# Side-chain changes in a minibinder for a bacterial phage tail protein

A loop leucine, placed directly after a run of three positively charged residues, is the most distinctive feature of this site on a bacterial phage tail protein. Most of the remaining site lies on strands, where hydrophobic and charged side chains sit close together.

Target sequence: MKSGDIRECSINNRLFDVVTGSDVTFRTSGYQNETEATGNGGIHVTQRRKLGGFDGLPVLLDHDRGDLEFLQAAADSGDKVPCYLTLVDGTTYRGDLVIVDVLDANTGTGQVEITASGPKFEQI

Starting binder, a helical design of 70 residues: SDEEEKRFLYFIAVLRFRIKLIRKKGSGAKVRKKIKELRQKLREEYERDPSVGEKFAEELKKLKEKAAQQ

Folding the sequences together gives this model.
């Protein structure tokens, strides 16, 4: 699990501004090694797959672009769509993610929270 | 592989369907917390053993049949 200030997010080739000052967590994909001692003094290693993506990323909507409908269509498709996150320091993570949830987070500011997940999400 | 892709997609489909069911029951902070807990639980189950995707496919079929009865 990683966190940091995220400047912008691309979802299905559309760029969204991310709410500044949000300390949103995201996960890079990969494997986690687990070790266990054996009865003969050796080591047993098991790898577990780790999914990447982000939980509850707050993005600003542009109503004139139909942003909510665009995000909902991507979510309703159930397909992976190309996504990336760019942090304030310029670091970028990319992957093909499925949009799991689009949650209306704040009616006063036109924000939604996006949750997305995929088998690959890695720094480029 | 195609098999890994199918297992992942079944996991996501079940997760999204269960989220929809929870949202039919209400909204607010309690519902948001329940959804976050569901996401974490199913993600960890899938990460521990991706072959459970076949179990998710069966669960998805049952969930859709139950919803169709309403």
């Amino acid at each position: 699990m990683k966190s940091g200030d995220i400047r912008e997010c691309s979802i299905n080739n559309r760029l969204f501004d991310v709410v500044t000052g949000s300390d949103v967590t995201f996960r890079t994909s990969g494997y986690q090694n687990e070790t266990e001692a054996t009865g003969n003094g050796g080591i047993h290693v098991t790898q577990r797959r780790k999914l990447g993506g982000f939980d509850g990323l707050p993005v600003l909507l542009d109503h004139d672009r139909g942003d909510l409908e665009f995000l909902q269509a991507a979510a309703d498709s159930g397909d992976k769509v190309p996504c990336y996150l760019t942090l304030v320091d310029g670091t970028t993570y990319r992957g093909d993610l499925v949009i799991v949830d689009v949650l209306d987070a704040n009616t006063g500011t036109g924000q939604v929270e996006i949750t997305a997940s995929g088998p690959k999400f890695e720094q480029i | 592989s195609d098999e890994e892709e199918k297992r992942f997609l079944y996991f996501i489909a079940v997760l999204r369907f269960r989220i929809k069911l929870i949202r039919k029951k209400g909204s607010g902070a309690k519902v948001r917390k329940k959804i976050k807990e569901l996401r974490q639980k199913l993600r960890e189950e899938y990460e521990r053993d991706p072959s459970v995707g076949e179990k998710f496919a069966e669960e998805l079929k049952k969930l859709k049949e139950k919803a169709a009865q309403q």

All structures and effects described here are computed, and none has been confirmed by experiment. Each mutant is made from the baseline, meaning the best design up to that point, and is compared with it. Mutations are always in the binder.

## 1. Binder Leu15 and Glu47

Engineered into the starting design, tyrosine in place of Leu15 and methionine in place of Glu47 are predicted to loosen binding greatly. Leu15, on helix 1, normally rests against target Val100. Glu47, on helix 2, forms a salt bridge with target Lys50 and a hydrogen bond to the backbone of target Leu51. The mutant has no reliable pose, so its contacts are unknown, though the loss of the glutamate's charge and the bulk of tyrosine are both plausible causes.

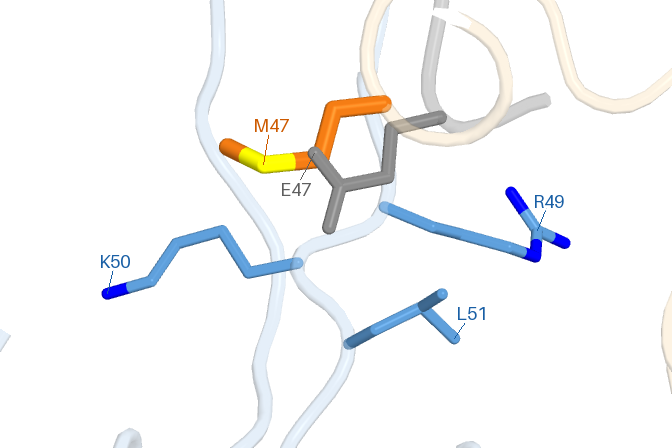
Methionine in place of Glu47 near target Arg49, Lys50 and Leu51, with the old side chain gray, the new one orange and target residues blue. Throughout, dashed lines are the polar contacts of just the one model drawn; the text follows the consensus of the predictions, so the two can differ.

## 2. Binder Leu9 and Ile12

The binder with tyrosine in place of Leu9 and methionine in place of Ile12 is a stronger predicted hit than the baseline. On helix 1, Ile12 reaches only target Val98, whereas Met12 also covers target Val100 and Ser117. Leu9 grazes the target, and Tyr9 makes no lasting contact here. Binder Arg16 gains a hydrogen bond to the backbone of target Asp76, while binder Phe8 leaves target Ser117. The longer, flexible methionine may fill the surface better, although its effect is not isolated. Both mutations are carried forward.

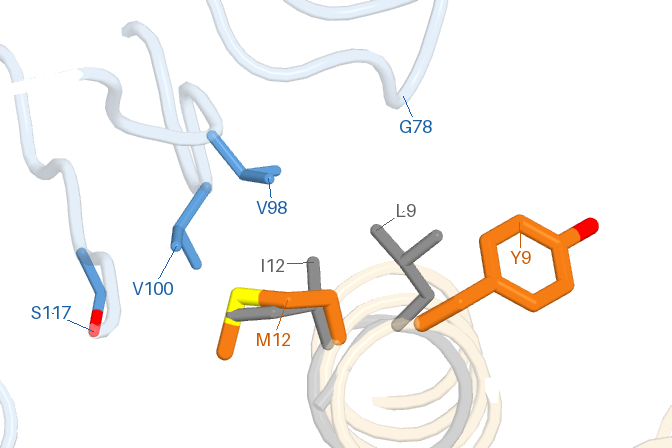
Methionine in place of Ile12 and tyrosine in place of Leu9, with target Gly78, Val98, Val100 and Ser117.

## 3. Binder Met12 and Tyr46

Glutamate in place of Met12, together with phenylalanine in place of Tyr46, sharply weakens predicted affinity. Glu12 keeps target Val98 and hydrogen-bonds to target Ser117, but gives up target Val100. Phe46, on helix 2, lies against target Leu51 just as the tyrosine does. The likelier cost is a charge placed beside valines, where it sheds water for little return.

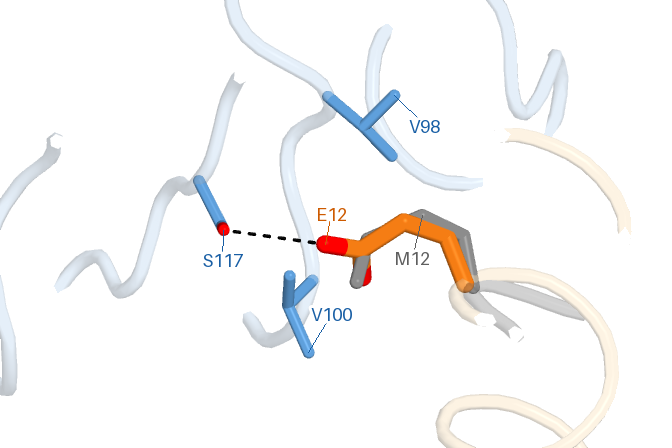
Glutamate in place of Met12, with target Val98, Val100 and Ser117.

## 4. Binder Leu15 and Arg23

Introduced into the baseline, phenylalanine in place of Leu15 and histidine in place of Arg23 make modelled binding much looser. Phe15 still meets target Val100, but binder Phe11 loses target Leu51 and binder Glu47 loses its salt bridge to target Lys50, perhaps because the larger ring shifts the helices. His23, shorter than arginine and mostly uncharged, reduces the salt bridge with target Asp101 to a hydrogen bond. Either mutation could be responsible.

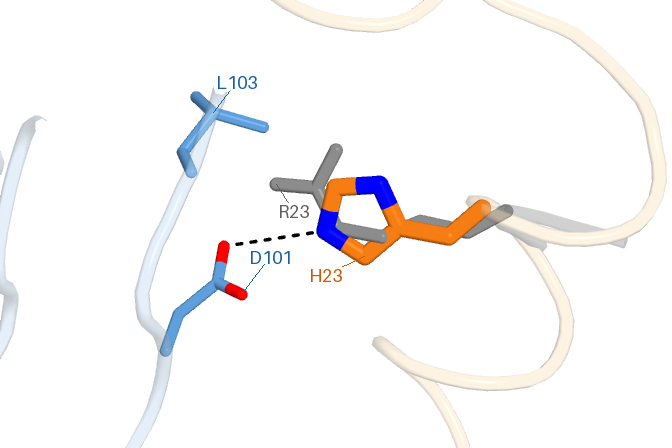
Histidine in place of Arg23, with target Asp101 and Leu103.

## 5. Binder Glu5 and Phe8

With arginine in place of Glu5 and leucine in place of Phe8, the binder is a far weaker predicted hit. In the baseline, Glu5 pairs with target Lys80, and Phe8 sits among target Leu51, Lys80, Val98, Gly118 and Pro119. The mutant cannot be placed with confidence. Arginine would face a like charge, and leucine probably covers less of this broad patch than a flat ring does.

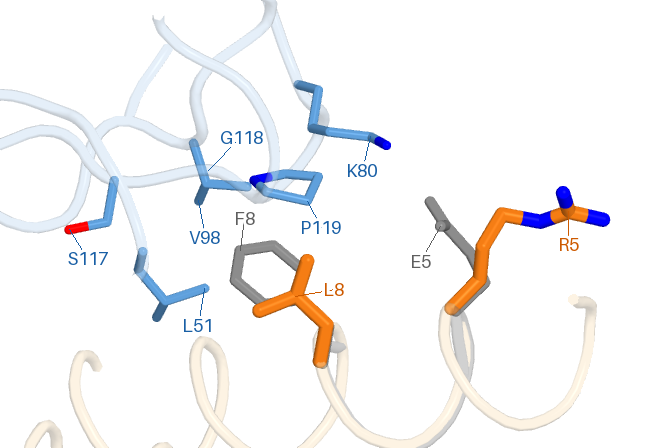
Leucine in place of Phe8 and arginine in place of Glu5, with target Leu51, Lys80, Val98 and Pro119.

## 6. Binder Arg43 and Glu47

Aspartate in place of Arg43 and tyrosine in place of Glu47 severely lower computed affinity. Arg43, on helix 2, lies against target Arg27 despite their like charges, so an acid might seem a better partner. However, tyrosine cannot reproduce the Glu47 salt bridge to target Lys50. No dependable pose emerges, and any benefit at position 43 stays hidden.

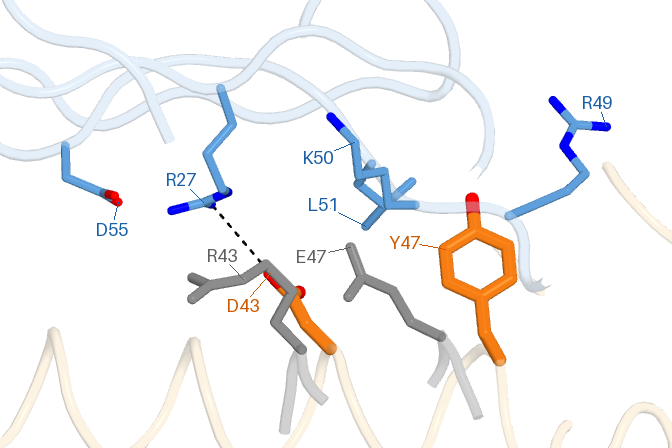
Tyrosine in place of Glu47 and aspartate in place of Arg43, with target Arg27, Lys50 and Leu51.

## 7. Binder Arg43 and Glu47, a second pairing

Built into the baseline, alanine in place of Arg43 and aspartate in place of Glu47 are expected to loosen binding greatly. The pose is again uncertain. Aspartate keeps the negative charge but is one carbon shorter, and may fail to reach both target Lys50 and the backbone of target Leu51. Alanine, meanwhile, is probably too small to touch target Arg27.

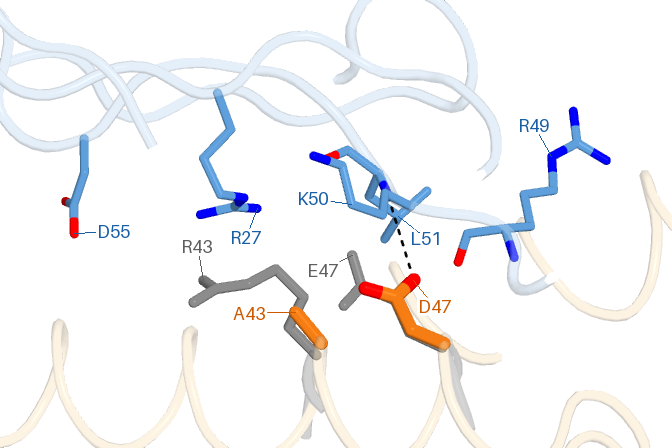
Aspartate in place of Glu47 and alanine in place of Arg43, with target Arg27, Lys50 and Leu51.

## 8. Binder Leu15 and Arg43

The binder with lysine in place of Leu15 and phenylalanine in place of Arg43 is a much weaker hit in the prediction. It finds no settled position on the target. Lysine would bring a charge to the hydrophobic contact with target Val100, and phenylalanine would set a rigid ring beside target Arg27. Glu47 is intact here, so keeping it is not enough to hold the pose.

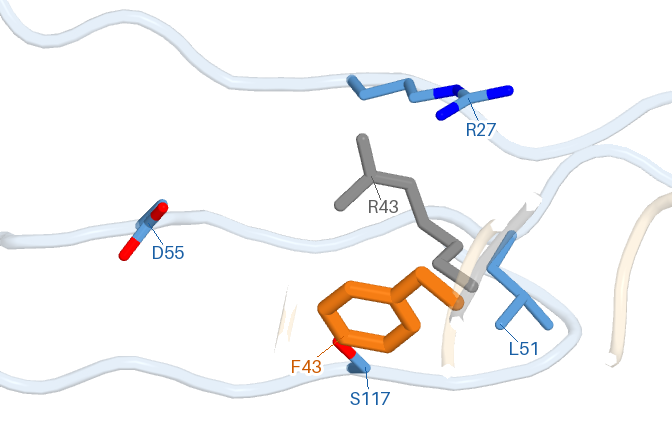
Phenylalanine in place of Arg43, with target Arg27, Leu51, Asp55 and Ser117.

## 9. Binder Arg39 and Glu47

Glutamate in place of Arg39 and lysine in place of Glu47 cause a large fall in predicted affinity. The original helix 2 residues form salt bridges with target Asp55 and Lys50, respectively. The exchange preserves the binder's net charge but would turn both attractions into repulsions, which may explain why no credible pose remains.

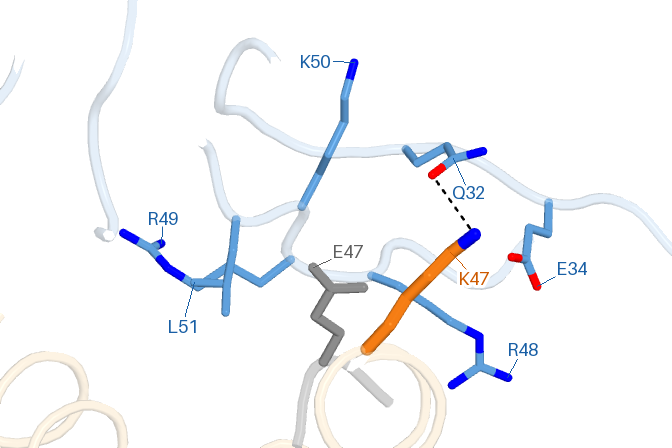
Lysine in place of Glu47, with target Arg48, Arg49, Lys50 and Leu51.

## 10. Binder Arg23 and Gln40

Engineered into the baseline, lysine in place of Arg23 and asparagine in place of Gln40 are predicted to tighten binding. Lys23 retains the salt bridge with target Asp101 and the contact with target Leu103, and adds a hydrogen bond to the backbone of target Val102. Its compact charged tip may fit this strand better than arginine's broad one. Asn40 only brushes target Arg27, where Gln40 has no stable contact. Elsewhere, binder Glu4 pairs with target Arg49, and binder Arg32 and Arg39 gain hydrogen bonds. Both mutations join the baseline.

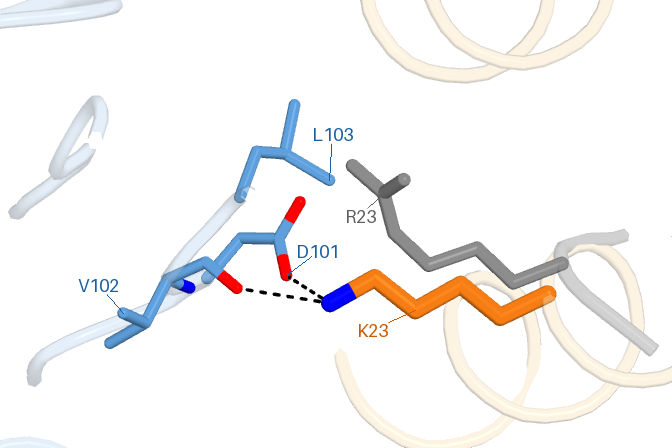
Lysine in place of Arg23, with target Asp101, Val102 and Leu103.

## 11. Binder Arg16 and Arg39

Carrying tryptophan in place of Arg16 and tyrosine in place of Arg39, the binder is a weaker predicted hit. Trp16 preserves the hydrogen bonds to the backbone of target Ala75 and Asp76 but loses contact with target Val100. Tyr39 spreads over target Val100, Thr115 and Ser117, without the arginine's hydrogen bond to Thr115. Binder Lys23 also loses target Val102 and Leu103. New salt bridges form elsewhere, but they and the added aromatic surface apparently do not compensate.

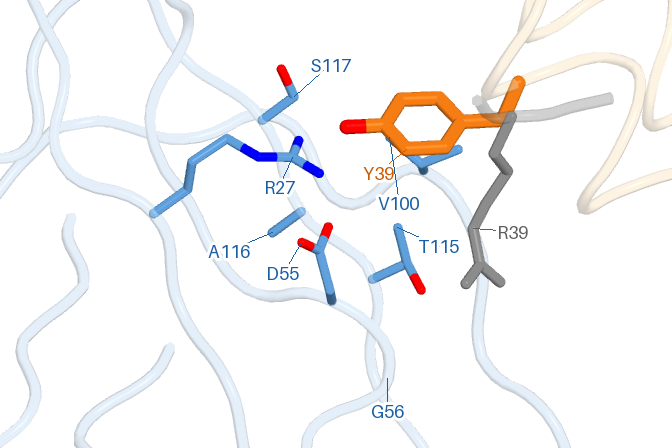
Tyrosine in place of Arg39, with target Asp55, Val100, Thr115 and Ser117.

## 12. Binder Lys30 and Glu58

Arginine in place of Lys30 and lysine in place of Glu58 leave predicted affinity about as it is. Neither position, on helix 2 and helix 3 respectively, holds a contact with the target before or after. That probably explains why even a charge reversal is tolerated. The baseline is unchanged.

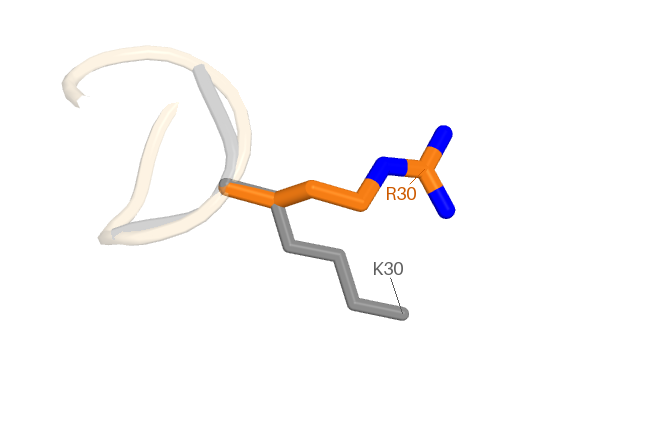
Arginine in place of Lys30, with no target residue close enough to be drawn.

## 13. Binder Phe8 and Ile19

Placed in the baseline, methionine in place of Phe8 and methionine in place of Ile19 loosen modelled binding considerably. Of the patch covered by Phe8, Met8 retains only target Pro119, and binder Met12 slips off target Val100. Met19 adds that valine to the original contact with target Asp101. The loss of the ring is the likelier cause, consistent with the earlier mutant bearing leucine at position 8.

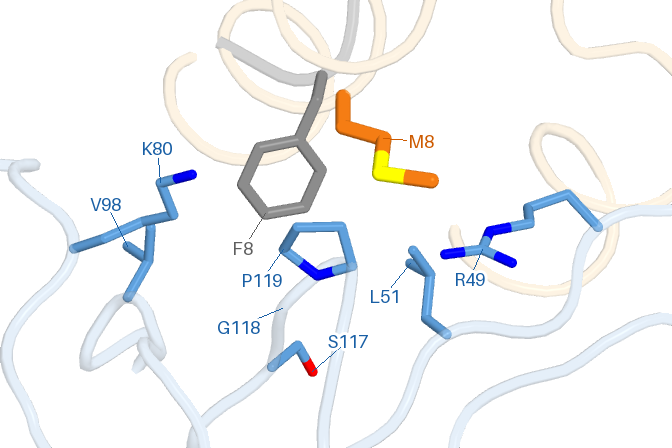
Methionine in place of Phe8, with target Leu51, Lys80, Val98 and Pro119.

## 14. Binder Ile35 and Tyr46

The binder with threonine in place of Ile35 and phenylalanine in place of Tyr46 is predicted to be a stronger hit. Thr35, on helix 2, is as marginal to the interface as the isoleucine, and Phe46 maintains the contact with target Leu51. Binder Arg39 trades its hydrogen bond to target Thr115 for a salt bridge with target Asp55, and other minor contacts come and go. These shifts do not clearly explain the gain. Both mutations are kept, and the tolerance of Phe46 here points to Glu12 as the liability in mutant 3.

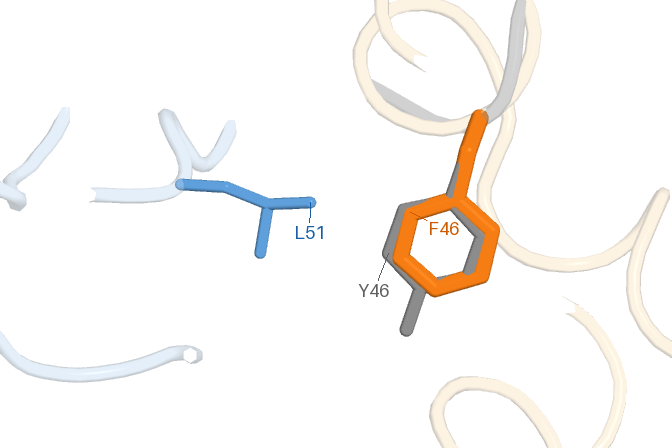
Phenylalanine in place of Tyr46, with target Leu51.

## 15. Binder Phe11 and Arg39

Tyrosine in place of Phe11 and leucine in place of Arg39 greatly weaken expected affinity. The mutant's placement is unresolved. Leucine cannot form the salt bridge with target Asp55, while tyrosine adds a hydroxyl to a ring that lies against hydrophobic target Leu51. Their contributions cannot be separated.

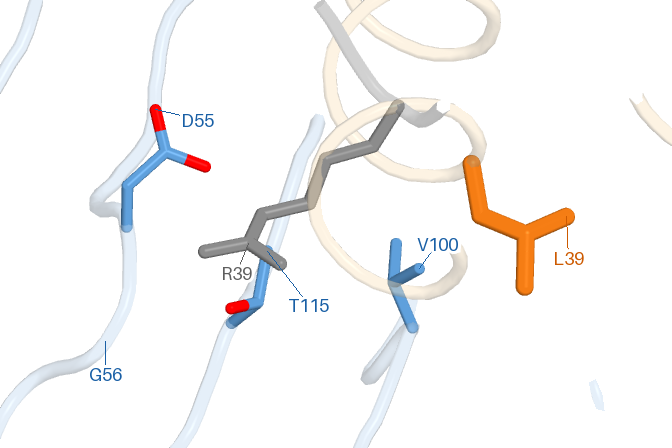
Leucine in place of Arg39 near target Asp55, Val100 and Thr115, with the mutant superimposed on the baseline's pose.

## 16. Binder Glu4 and Arg39

Introduced together, glutamine in place of Glu4 and leucine in place of Arg39 are predicted to loosen binding drastically. Again there is no trustworthy pose. Neutral side chains replace the partners of target Arg49 and Asp55. Leu39 is common to this mutant and the previous one, which casts suspicion on it without isolating it.

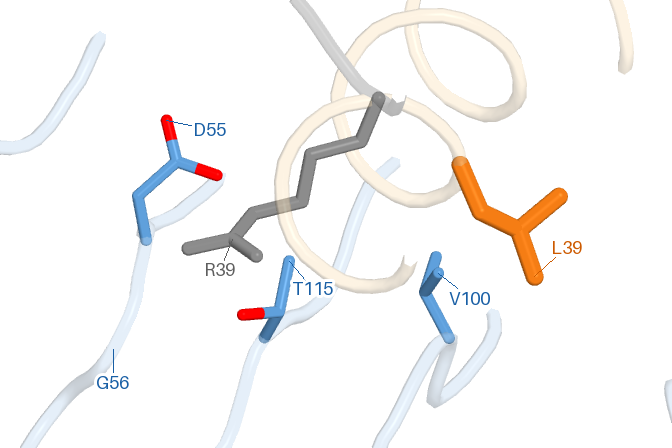
Leucine in place of Arg39, overlaid on the baseline's pose beside target Asp55, Gly56, Val100 and Thr115.

## 17. Binder Lys23 and Thr35

With arginine in place of Lys23 and isoleucine in place of Thr35, both starting residues, the binder is a weaker computed hit. Arg23 keeps the salt bridge with target Asp101 but lacks the hydrogen bond to the backbone of target Val102, and binder Ile19 loses contact with Asp101. Position 35 only skims the target in either form. The result agrees with a preference for lysine at position 23, though the isoleucine may contribute.

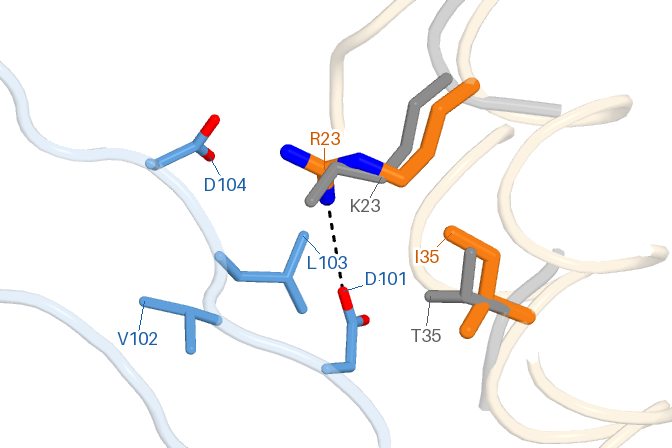
Arginine in place of Lys23 and isoleucine in place of Thr35, with target Asp101, Val102, Leu103 and Asp104.

## 18. Binder Glu47 and Arg48

Aspartate in place of Glu47 and methionine in place of Arg48 steeply reduce predicted affinity. The mutant has no well-defined pose. Binder Arg48 hydrogen-bonds to target Arg48 through its own backbone, which methionine could in principle also do. The shortened reach of Asp47 toward target Lys50 and Leu51 is therefore the more plausible cause, as it may be in mutant 7.

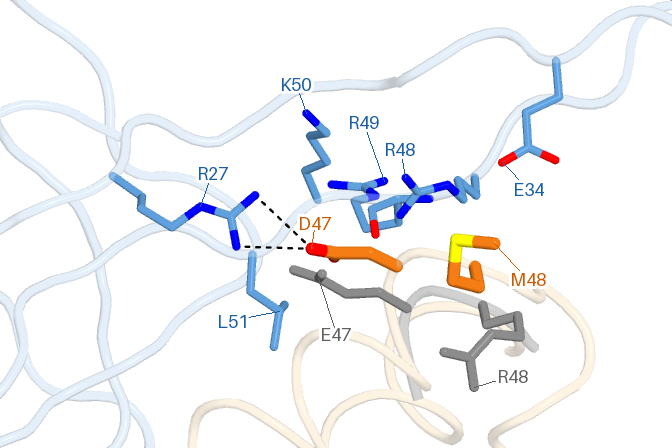
Aspartate in place of Glu47 and methionine in place of Arg48, with target Arg48, Arg49, Lys50 and Leu51.

## 19. Binder Arg32 and Arg39

Engineered into the baseline, asparagine in place of Arg32 and asparagine in place of Arg39 loosen predicted binding. Asn32 still touches target Leu103 but loses the salt bridge with target Glu113, which binder Lys36 takes over. Asn39 makes only glancing contact with target Asp55, Val100 and Thr115. Short, neutral side chains seem to be poor substitutes opposite these acidic residues.

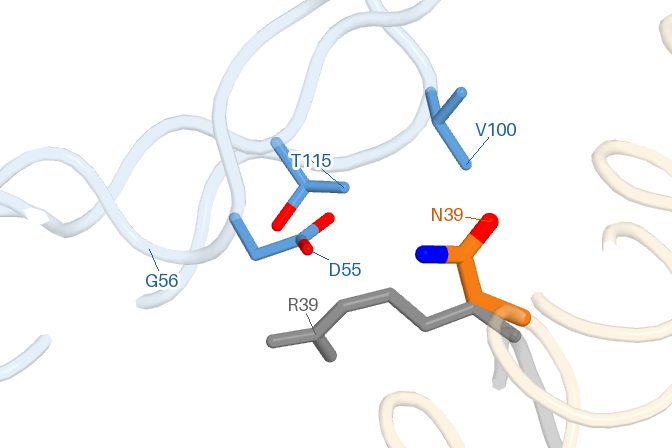
Asparagine in place of Arg39, with target Asp55, Gly56, Val100 and Thr115.

## The final design

The best design overall is mutant 14, which combines Tyr9, Met12, Lys23, Thr35, Asn40 and Phe46. It is predicted to bind far better than the starting design, and its interface is modelled with confidence. In this structure, binder Tyr9 also rests against target Lys80.

Final sequence: SDEEEKRFYYFMAVLRFRIKLIKKKGSGAKVRKKTKELRNKLREEFERDPSVGEKFAEELKKLKEKAAQQ

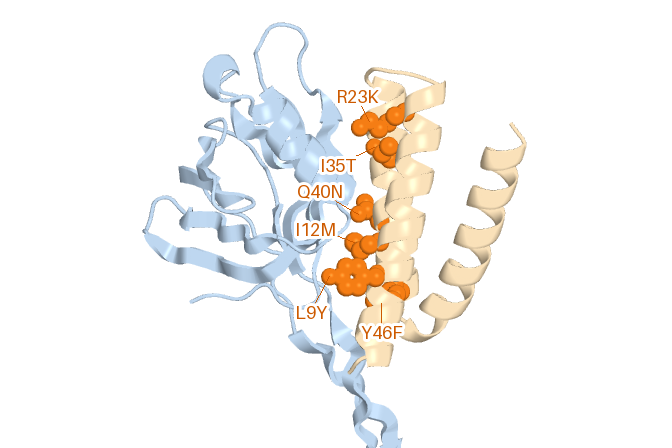
The final complex, with the target pale blue, the binder pale orange and the side chains that differ from the start as orange spheres.

## What the predictions favor on this target

Because all mutations come in pairs, preferences at single positions are inferences. The predictions favor a hydrophobic center over target Leu51, Val98, Val100 and Pro119. The binder supplies it with a broad aromatic ring at position 8, a flexible methionine at 12, leucine at 15 and phenylalanines at 11 and 46.

Around that center, the favored charges complement the target's and have the length to reach them. Binder Glu47 meets target Lys50 and the Leu51 backbone, and binder Arg39 meets target Asp55. Every mutant that replaces either is predicted to bind less well. Binder Lys23 engages target Asp101 and the Val102 backbone. Supporting contacts join binder Glu4, Glu5 and Arg32 to target Arg49, Lys80 and Glu113, respectively, and binder Arg16 to the backbone of target Ala75 and Asp76.

The predictions argue against charges at binder positions 12 and 15, aromatic bulk at 15, loss of the ring at 8, and shortening, neutralizing or reversing the charged side chains at 39 and 47. Removing the like-charge pairing of binder Arg43 with target Arg27 shows no benefit, although it is only tested alongside other suspect mutations. Positions 30 and 58, away from the interface, appear tolerant of change.